Antibody Fv replacements against ribosomal protein uS15

The target was small ribosomal subunit protein uS15 from Verrucomicrobiota: MTQGIDKQQIIEDFKINPKDTGSSEVQIALVTARIKHLTGHLKLHPKDFHSRKGLIALTNLRRKHLNYLKKKDLEKYNDMLQRLSLRR

The starting Fv, with heavy (HC) and light (LC) chains each numbered sequentially: VH: EVQLVESGAEVKKPGASVKVSCKASGYTFTDYRLHWVRQAPGQRLEWMGWINTSSGTTKYSQKFQDRVTITRDTSASTAYMELSSLRSEDTAIYYCARPRLFKGLDGDDDEEDTQSYWGQGTLVTVSS VL: QSALTQPASVSGSPGQSITISCTGTSSDTRFDNYVSWFQQHPGKAPKLMLYDVIDRPSGVSSRFSGSKSGNTASLTISGLQAEDEADYYCSSQRINGELVFGGGTKLTVL

Co-folded model of the target and the binder:
């Protein structure tokens, strides 16, 4: 059974308006879900160096989106950290 | 040391409301969201909602969204959960909880960030 | 709504190992990477025993270990002791912060 990331549900949970599919909030949530999935995989397969490189890339991408949101709207940035259980 | 201290037990009649408080200490209140979770006697844990303690934004369980209100007072480092239109099946222990943070593979754990902290629980009894 | 399914009860003798399962419903449960386990003694708040499937908070005995296969996470308690008798709940956190709990498993020792 394939355990995939439910992109539609994440978009629904994080959209900032009914048509939002690409806001910083949606993008940070989608990338975070991918990071969490890949992190769990690597806990069970620690020598999968290909996946580890992918995780680093995703972490950098999330940082880029978070930095943009922080500059644009500090309150939304803080809100997203709490919603996603992320360290400051 | 992180502590969550809840208000005392309550006895209510059907149709009334109850407001339970959760005072946090030992950490920066606005850095962590707080959850409310209840447990009826002999029953499973049941998530009610969370509050972003910095912004006051909330998310509620679909089951409770019409009757629950979660608020906070940042100057008192205190969160509140109010449940209205009480019924006998709302008899339960109500917990506040501070969740752990997401841990990456190569981030070193701060023991505080990887712990889950719970209040002592507040018994609310709804009887006619 | 999605649920996490646990057996209602499990039992073992002192010194034995036991395993408690926690199964998510379908591929949309979102517990696959972030299952936590809580121990609850009567009249007490839940205590976190495992998080992120396999990790233990400081102060939790290495007798408690976790694993996952597909949609099923497992808590294993080795060297069973009388104080392990309690209710055990698995939990998952959805990306939006929503918590999902299993129905709980009563562990009886002896």
């Amino acid at each position: 059974m394939t355990q995939g990331i439910d992109k539609q549900q994440i978009i629904e949970d994080f959209k900032i308006n009914p048509k939002d599919t690409g806001s910083s909030e949606v993008q940070i949530a989608l990338v975070t879900a991918r990071i969490k999935h890949l992190t769990g995989h690597l806990k069970l397969h620690p020598k999968d160096f290909h996946s580890r490189k992918g995780l680093i890339a995703l972490t950098n991408l999330r940082r880029k989106h978070l930095n943009y949101l922080k500059k644009k709207d500090l309150e939304k940035y803080n809100d997203m950290l709490q919603r996603l259980s992320l360290r400051r | 040391e992180v502590q969550l201290v809840e208000s005392g037990a309550e006895v209510k009649k059907p149709g009334a409301s109850v407001k339970v408080s959760c005072k946090a200490s030992g950490y920066t209140f606005t850095d962590y969201r707080l959850h409310w979770v209840r447990q009826a006697p002999g029953q499973r844990l049941e998530w009610m909602g969370w509050i972003n303690t910095s912004s006051g934004t909330t998310k509620y369980s679909q089951k409770f969204q019409d009757r629950v209100t979660i608020t906070r007072d940042t100057s008192a480092s205190t969160a509140y959960m109010e449940l209205s239109s009480l019924r006998s099946e709302d008899t339960a222990i109500y917990y506040c909880a501070r969740p752990r943070l997401f841990k990456g593979l190569d981030g070193d754990d701060d023991e505080e960030d990887t712990q889950s902290y719970w209040g002592q629980g507040t018994l609310v009894t709804v009887s006619s | 709504q999605s649920a996490l399914t646990q057996p209602a009860s499990v039992s073992g003798s002192p010194g034995q190992s036991i395993t408690i399962s926690c199964t998510g419903t379908s591929s949309d449960t979102r517990f696959d990477n972030y299952v936590s386990w809580f121990q609850q003694h009567p009249g007490k708040a839940p205590k976190l025993m495992l998080y992120d499937v396999i990790d233990r908070p400081s102060g939790v005995s290495s007798r408690f270990s976790g694993s996952k296969s597909g949609n099923t996470a497992s808590l294993t308690i080795s060297g069973l002791q009388a104080e392990d008798e309690a209710d055990y709940y698995c939990s998952s956190q959805r990306i939006n912060g929503e918590l999902v709990f299993g129905g709980g498993t009563k562990l009886t020792v002896l």

All structures and binding effects described here were computed, not measured in a laboratory.

The first mutant carried HC F102I in CDR-H3, where the phenylalanine had packed against target I35, K36, T39 and L86 and made a backbone hydrogen bond with S85. Predicted recognition of the target was poorer, so the starting design remained the template. Isoleucine kept the backbone bond but packed only on S85, and the salt bridge from LC D52 to target K43 disappeared. The shorter, branched side chain probably could not reach across to the helix.

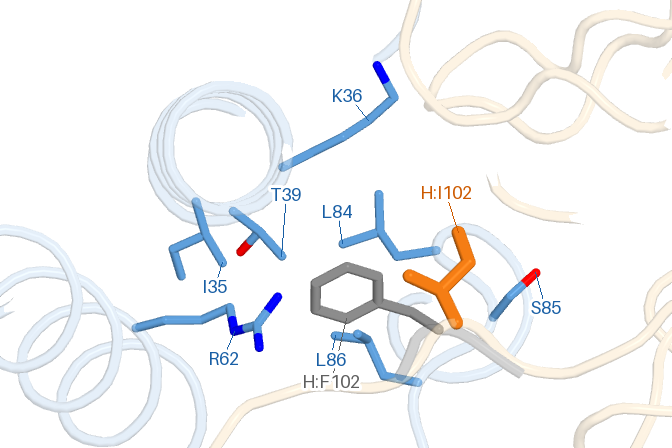
HC F102I near target I35, K36, T39 and L86, with the old side chain gray, the new one orange and target residues blue. The close-ups each come from a single predicted structure, whose polar contacts are dashed; the discussion ignores those that don't recur across predictions.

HC S116D replaced a CDR-H3 serine that had no steady contact with the target. It left predicted binding about where it was and was not kept. The aspartate found no partner either.

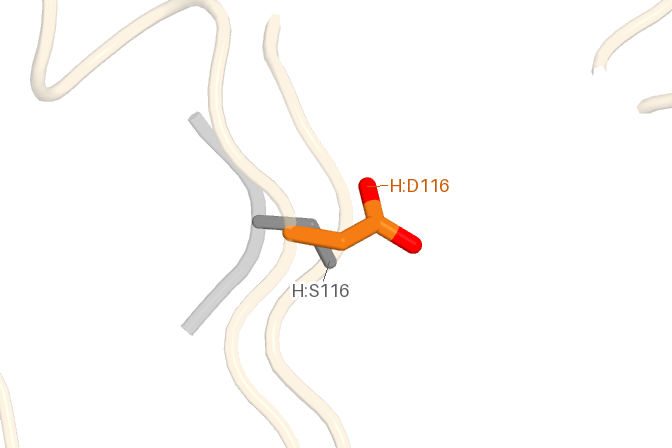
HC S116D, with no target residue close enough to draw.

The next mutant combined HC F102I with LC D55W, replacing both the phenylalanine and a CDR-L2 aspartate that formed a salt bridge with target K43. Incorporating the pair sharply reduced predicted affinity. The complex could not be modelled reliably, but since F102I alone had cost less, trading the acid for a bulky indole likely added to the damage.

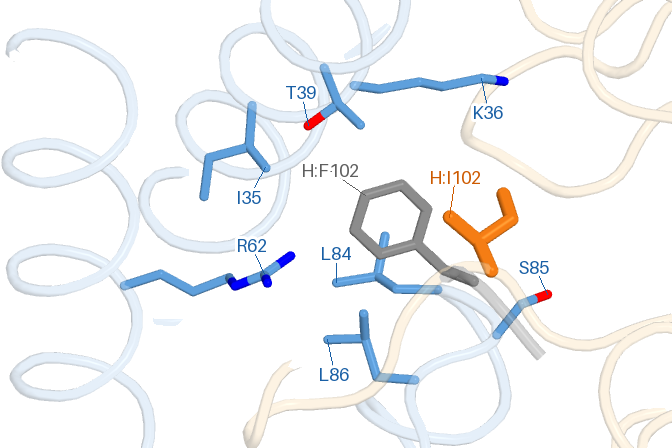
HC F102I in the double mutant, with target I35, K36, T39 and L86.

HC K103A shortened a CDR-H3 lysine that made no lasting target contact. This mutant was predicted to associate as readily as the template and was set aside. Alanine was equally unengaged, suggesting that the lysine contributed little.

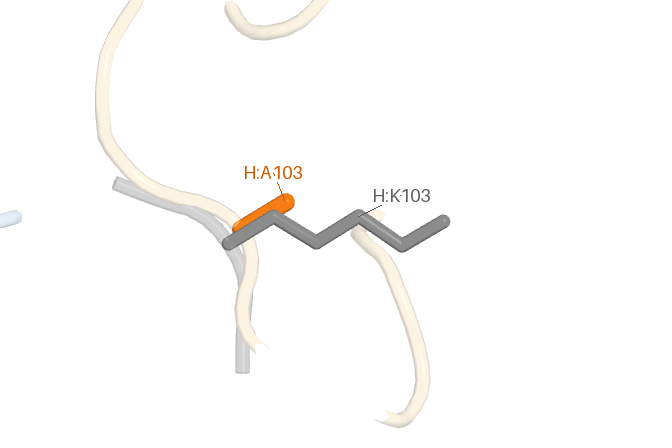
HC K103A, with no target residue within drawing range.

HC L105T replaced the CDR-H3 leucine lying against target T39, L42, K43 and L55. The modelled interaction lost strength against the template. Threonine left that patch and touched target R63 instead. A small polar residue was presumably a poor cover for a largely nonpolar surface.

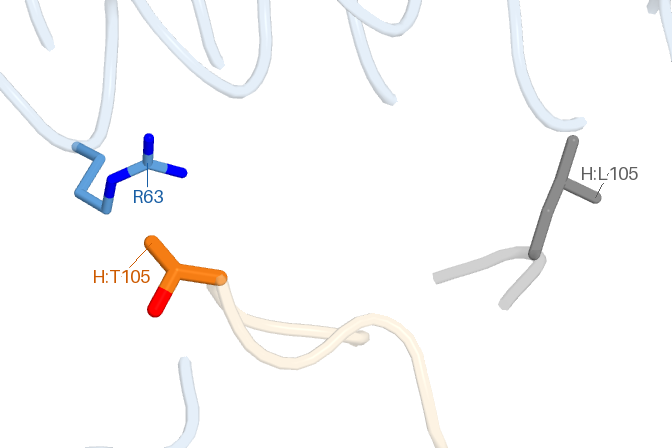
HC L105T and target R63, with the old binder laid onto the new pose.

HC Y32D changed a CDR-H1 tyrosine that only grazed target Q82. Predicted binding deteriorated greatly. Aspartate also just brushed Q82, so the direct contacts did not explain the loss. However, HC L105 came away from target T39, L42 and K43, hinting that the ring had supported the neighbouring CDR-H3.

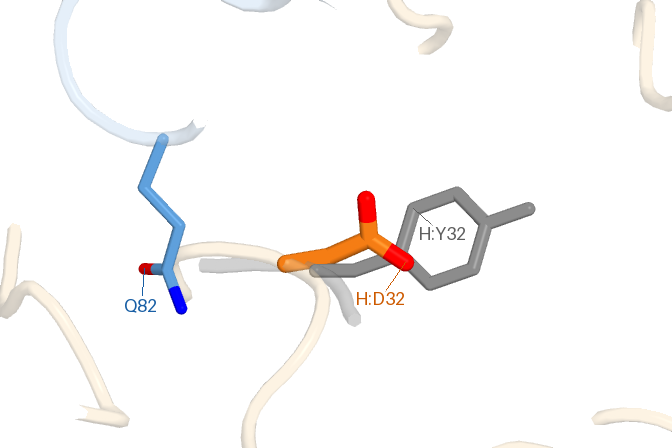
HC Y32D beside target Q82.

LC R30K replaced a CDR-L1 arginine that hydrogen-bonded to the backbone of target G4 and packed on I5 and D6. Predicted recognition was intact, and arginine was retained. Lysine merely rested against G4, so the lost contacts near the target's N-terminus seemed to matter little.

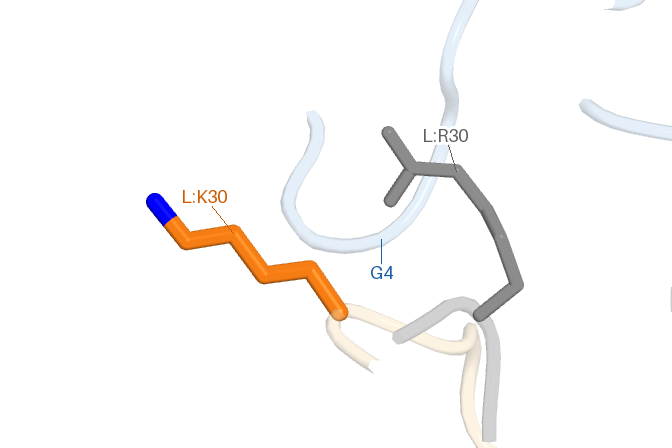
LC R30K and target G4, with the old binder superimposed on the new pose.

HC F102Y and LC D55E together revisited the ring on the target helix and the acid paired with target K43. The combination impaired predicted binding. Glutamate kept the salt bridge, while tyrosine packed on target K36 and S85 but lost I35, T39 and L86, and HC L105 lost much of its patch. The added hydroxyl may have fitted poorly, although neither replacement was tested alone.

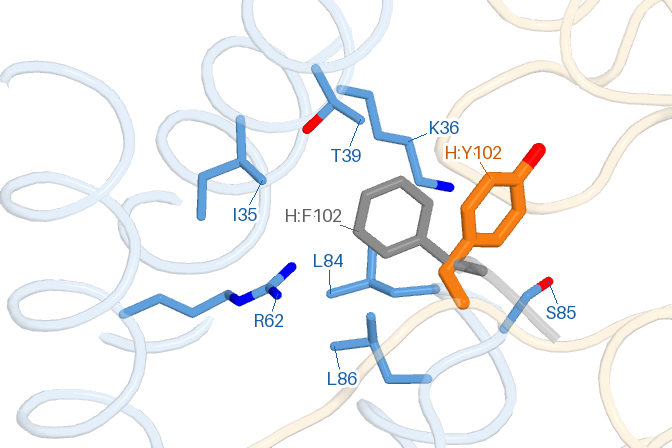
HC F102Y in the double mutant, among target I35, K36, T39, S85 and L86.

LC Y34W enlarged a CDR-L1 tyrosine that packed on target K36 and hydrogen-bonded to its backbone. Incorporating it did not appreciably alter predicted affinity, and the template stood. Tryptophan kept the packing without the hydrogen bond, suggesting that either ring could serve against the lysine.

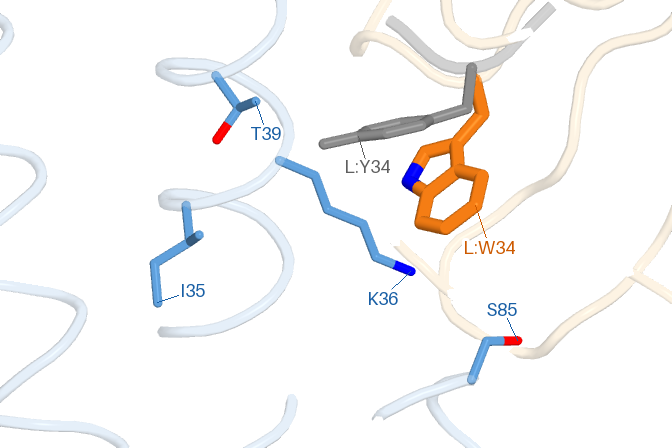
LC Y34W with target I35, K36, T39 and S85.

LC G97A added a methyl group to a CDR-L3 glycine at the fringe of target R83. The mutant was predicted to associate more readily and became the template. Alanine itself still hardly met R83, but LC N96 switched its hydrogen bond from target D13 to R83, and the HC F102 backbone gained one to target R87. Restricting the flexible glycine may have settled the loop more favorably.

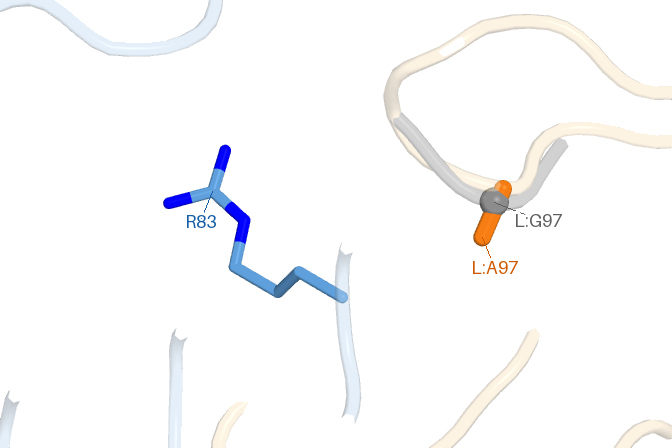
LC G97A beside target R83.

LC N33Y replaced a CDR-L1 asparagine that now rested on target G40. The modelled interaction kept the strength of the template, and the replacement was not adopted. Tyrosine spread over target G40, H41 and L44, but the bond from HC F102 to target R87 was lost, perhaps offsetting the extra packing.

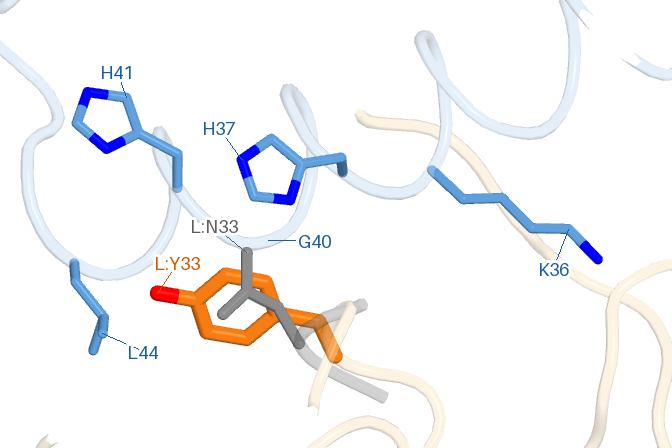
LC N33Y near target G40, H41 and L44.

HC T53S was paired with LC N96L. The CDR-H2 threonine had hydrogen-bonded to target Q82 through both backbone and side chain, and the CDR-L3 asparagine had packed on target D13 and F14 and bonded to R83. Predicted binding deteriorated severely, and no trustworthy pose emerged. Leucine could not supply the asparagine's side-chain hydrogen bond, which made it a plausible cause, but the two effects could not be separated.

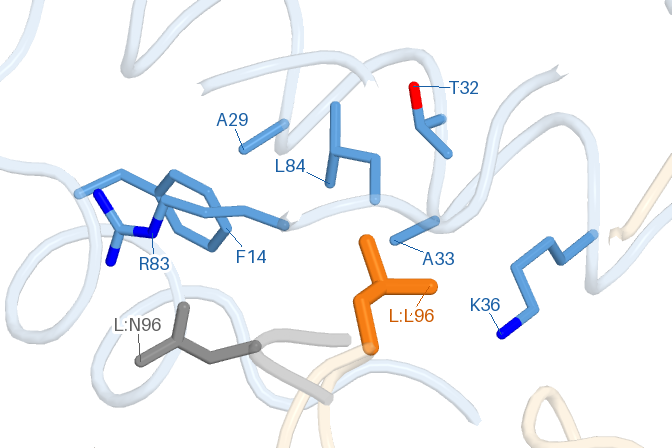
LC N96L in the double mutant, with target F14, T32, K36 and R83.

LC D55P replaced the aspartate paired with target K43, this time as a single change. Predicted recognition was poorer than with the template. Proline made no steady target contact. Losing the salt bridge was the likely cost, though proline could also have distorted CDR-L2.

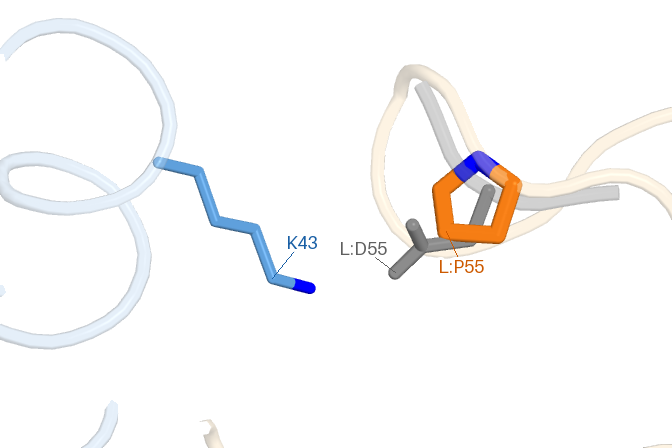
LC D55P and target K43.

HC D31Y and HC R33M changed CDR-H1 together. The aspartate had formed a salt bridge with target R88, and the arginine had hydrogen-bonded to target Q82 and S85. The pair improved predicted binding, and both entered the template. Tyrosine packed on R88, while methionine kept the backbone bond to Q82 and packed on Q82 and R83. Nonpolar contact with these long side chains, or one less positive charge near the target's arginines, may have outweighed the lost polar bonds. Neither replacement could be credited individually.

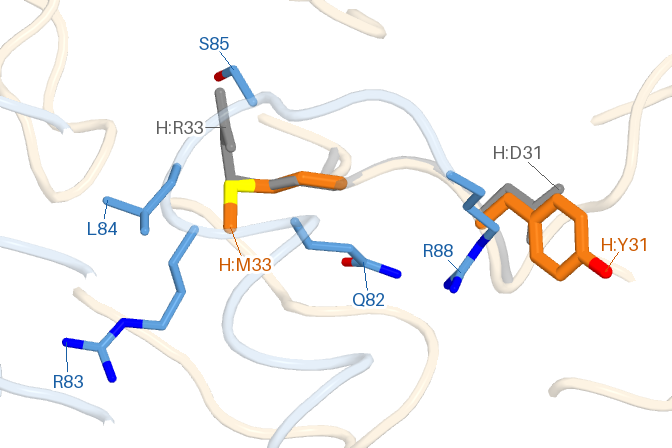
HC D31Y and HC R33M with target Q82, R83, S85 and R88.

HC N52T replaced a CDR-H2 asparagine that hydrogen-bonded to the side chain and backbone of target D79 and packed on D79 and Q82. Incorporating it boosted predicted affinity, and it was carried forward. Threonine gave up the bond to the backbone, kept the other and added packing on target R83, while HC S55 came to rest on target E75. A hydroxyl beside a methyl group apparently suited this partly polar helix face.

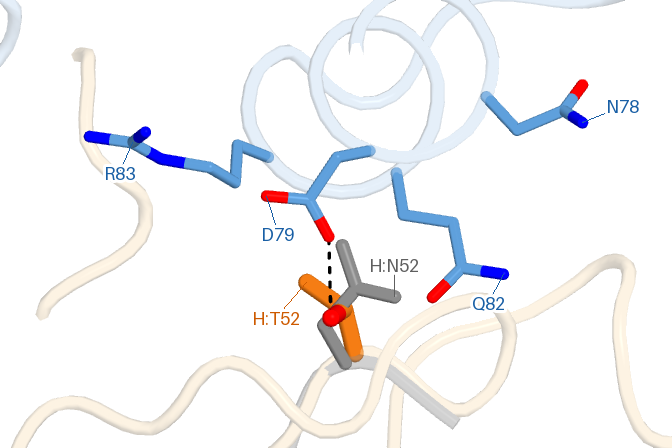
HC N52T with target D79, Q82 and R83.

The best design combined LC G97A with HC D31Y, R33M and N52T, and was predicted to bind far better than the start, with a confidently modelled interface.

Its sequence: VH: EVQLVESGAEVKKPGASVKVSCKASGYTFTYYMLHWVRQAPGQRLEWMGWITTSSGTTKYSQKFQDRVTITRDTSASTAYMELSSLRSEDTAIYYCARPRLFKGLDGDDDEEDTQSYWGQGTLVTVSS VL: QSALTQPASVSGSPGQSITISCTGTSSDTRFDNYVSWFQQHPGKAPKLMLYDVIDRPSGVSSRFSGSKSGNTASLTISGLQAEDEADYYCSSQRINAELVFGGGTKLTVL

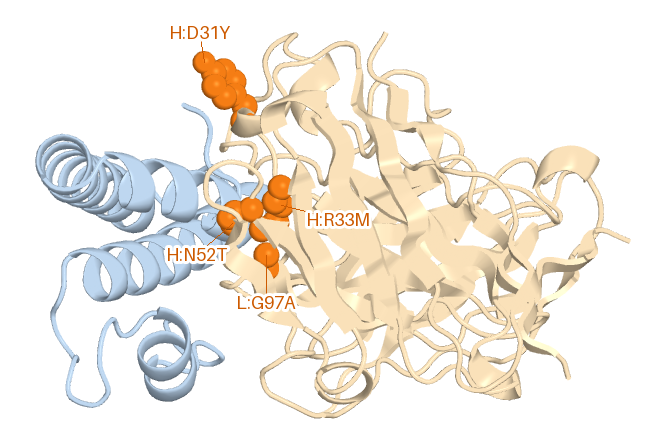
The final complex, with the target pale blue, the binder pale orange and side chains that differ from the start as orange spheres.

Overall, the predictions favored hydrophobic CDR-H3 side chains on the target helix bearing K36 and T39, specifically phenylalanine at HC 102 and leucine at HC 105, supported by an aromatic residue at LC 34 and an acid at LC 55 facing target K43. Around target D79, Q82 and R83, they favored threonine at HC 52, with HC T53 and LC N96 retained as hydrogen-bonding partners and alanine at LC 97. Tyrosine at HC 31 and methionine at HC 33 were favored as a pair against target R88, Q82 and R83.

The predictions argued against shrinking HC F102 or L105, removing the LC D55 charge, or putting an acid in place of HC Y32, despite its slight direct contact. The replacements tried at HC 103 and 116 and LC 30, 33 and 34 were tolerated but offered no predicted gain.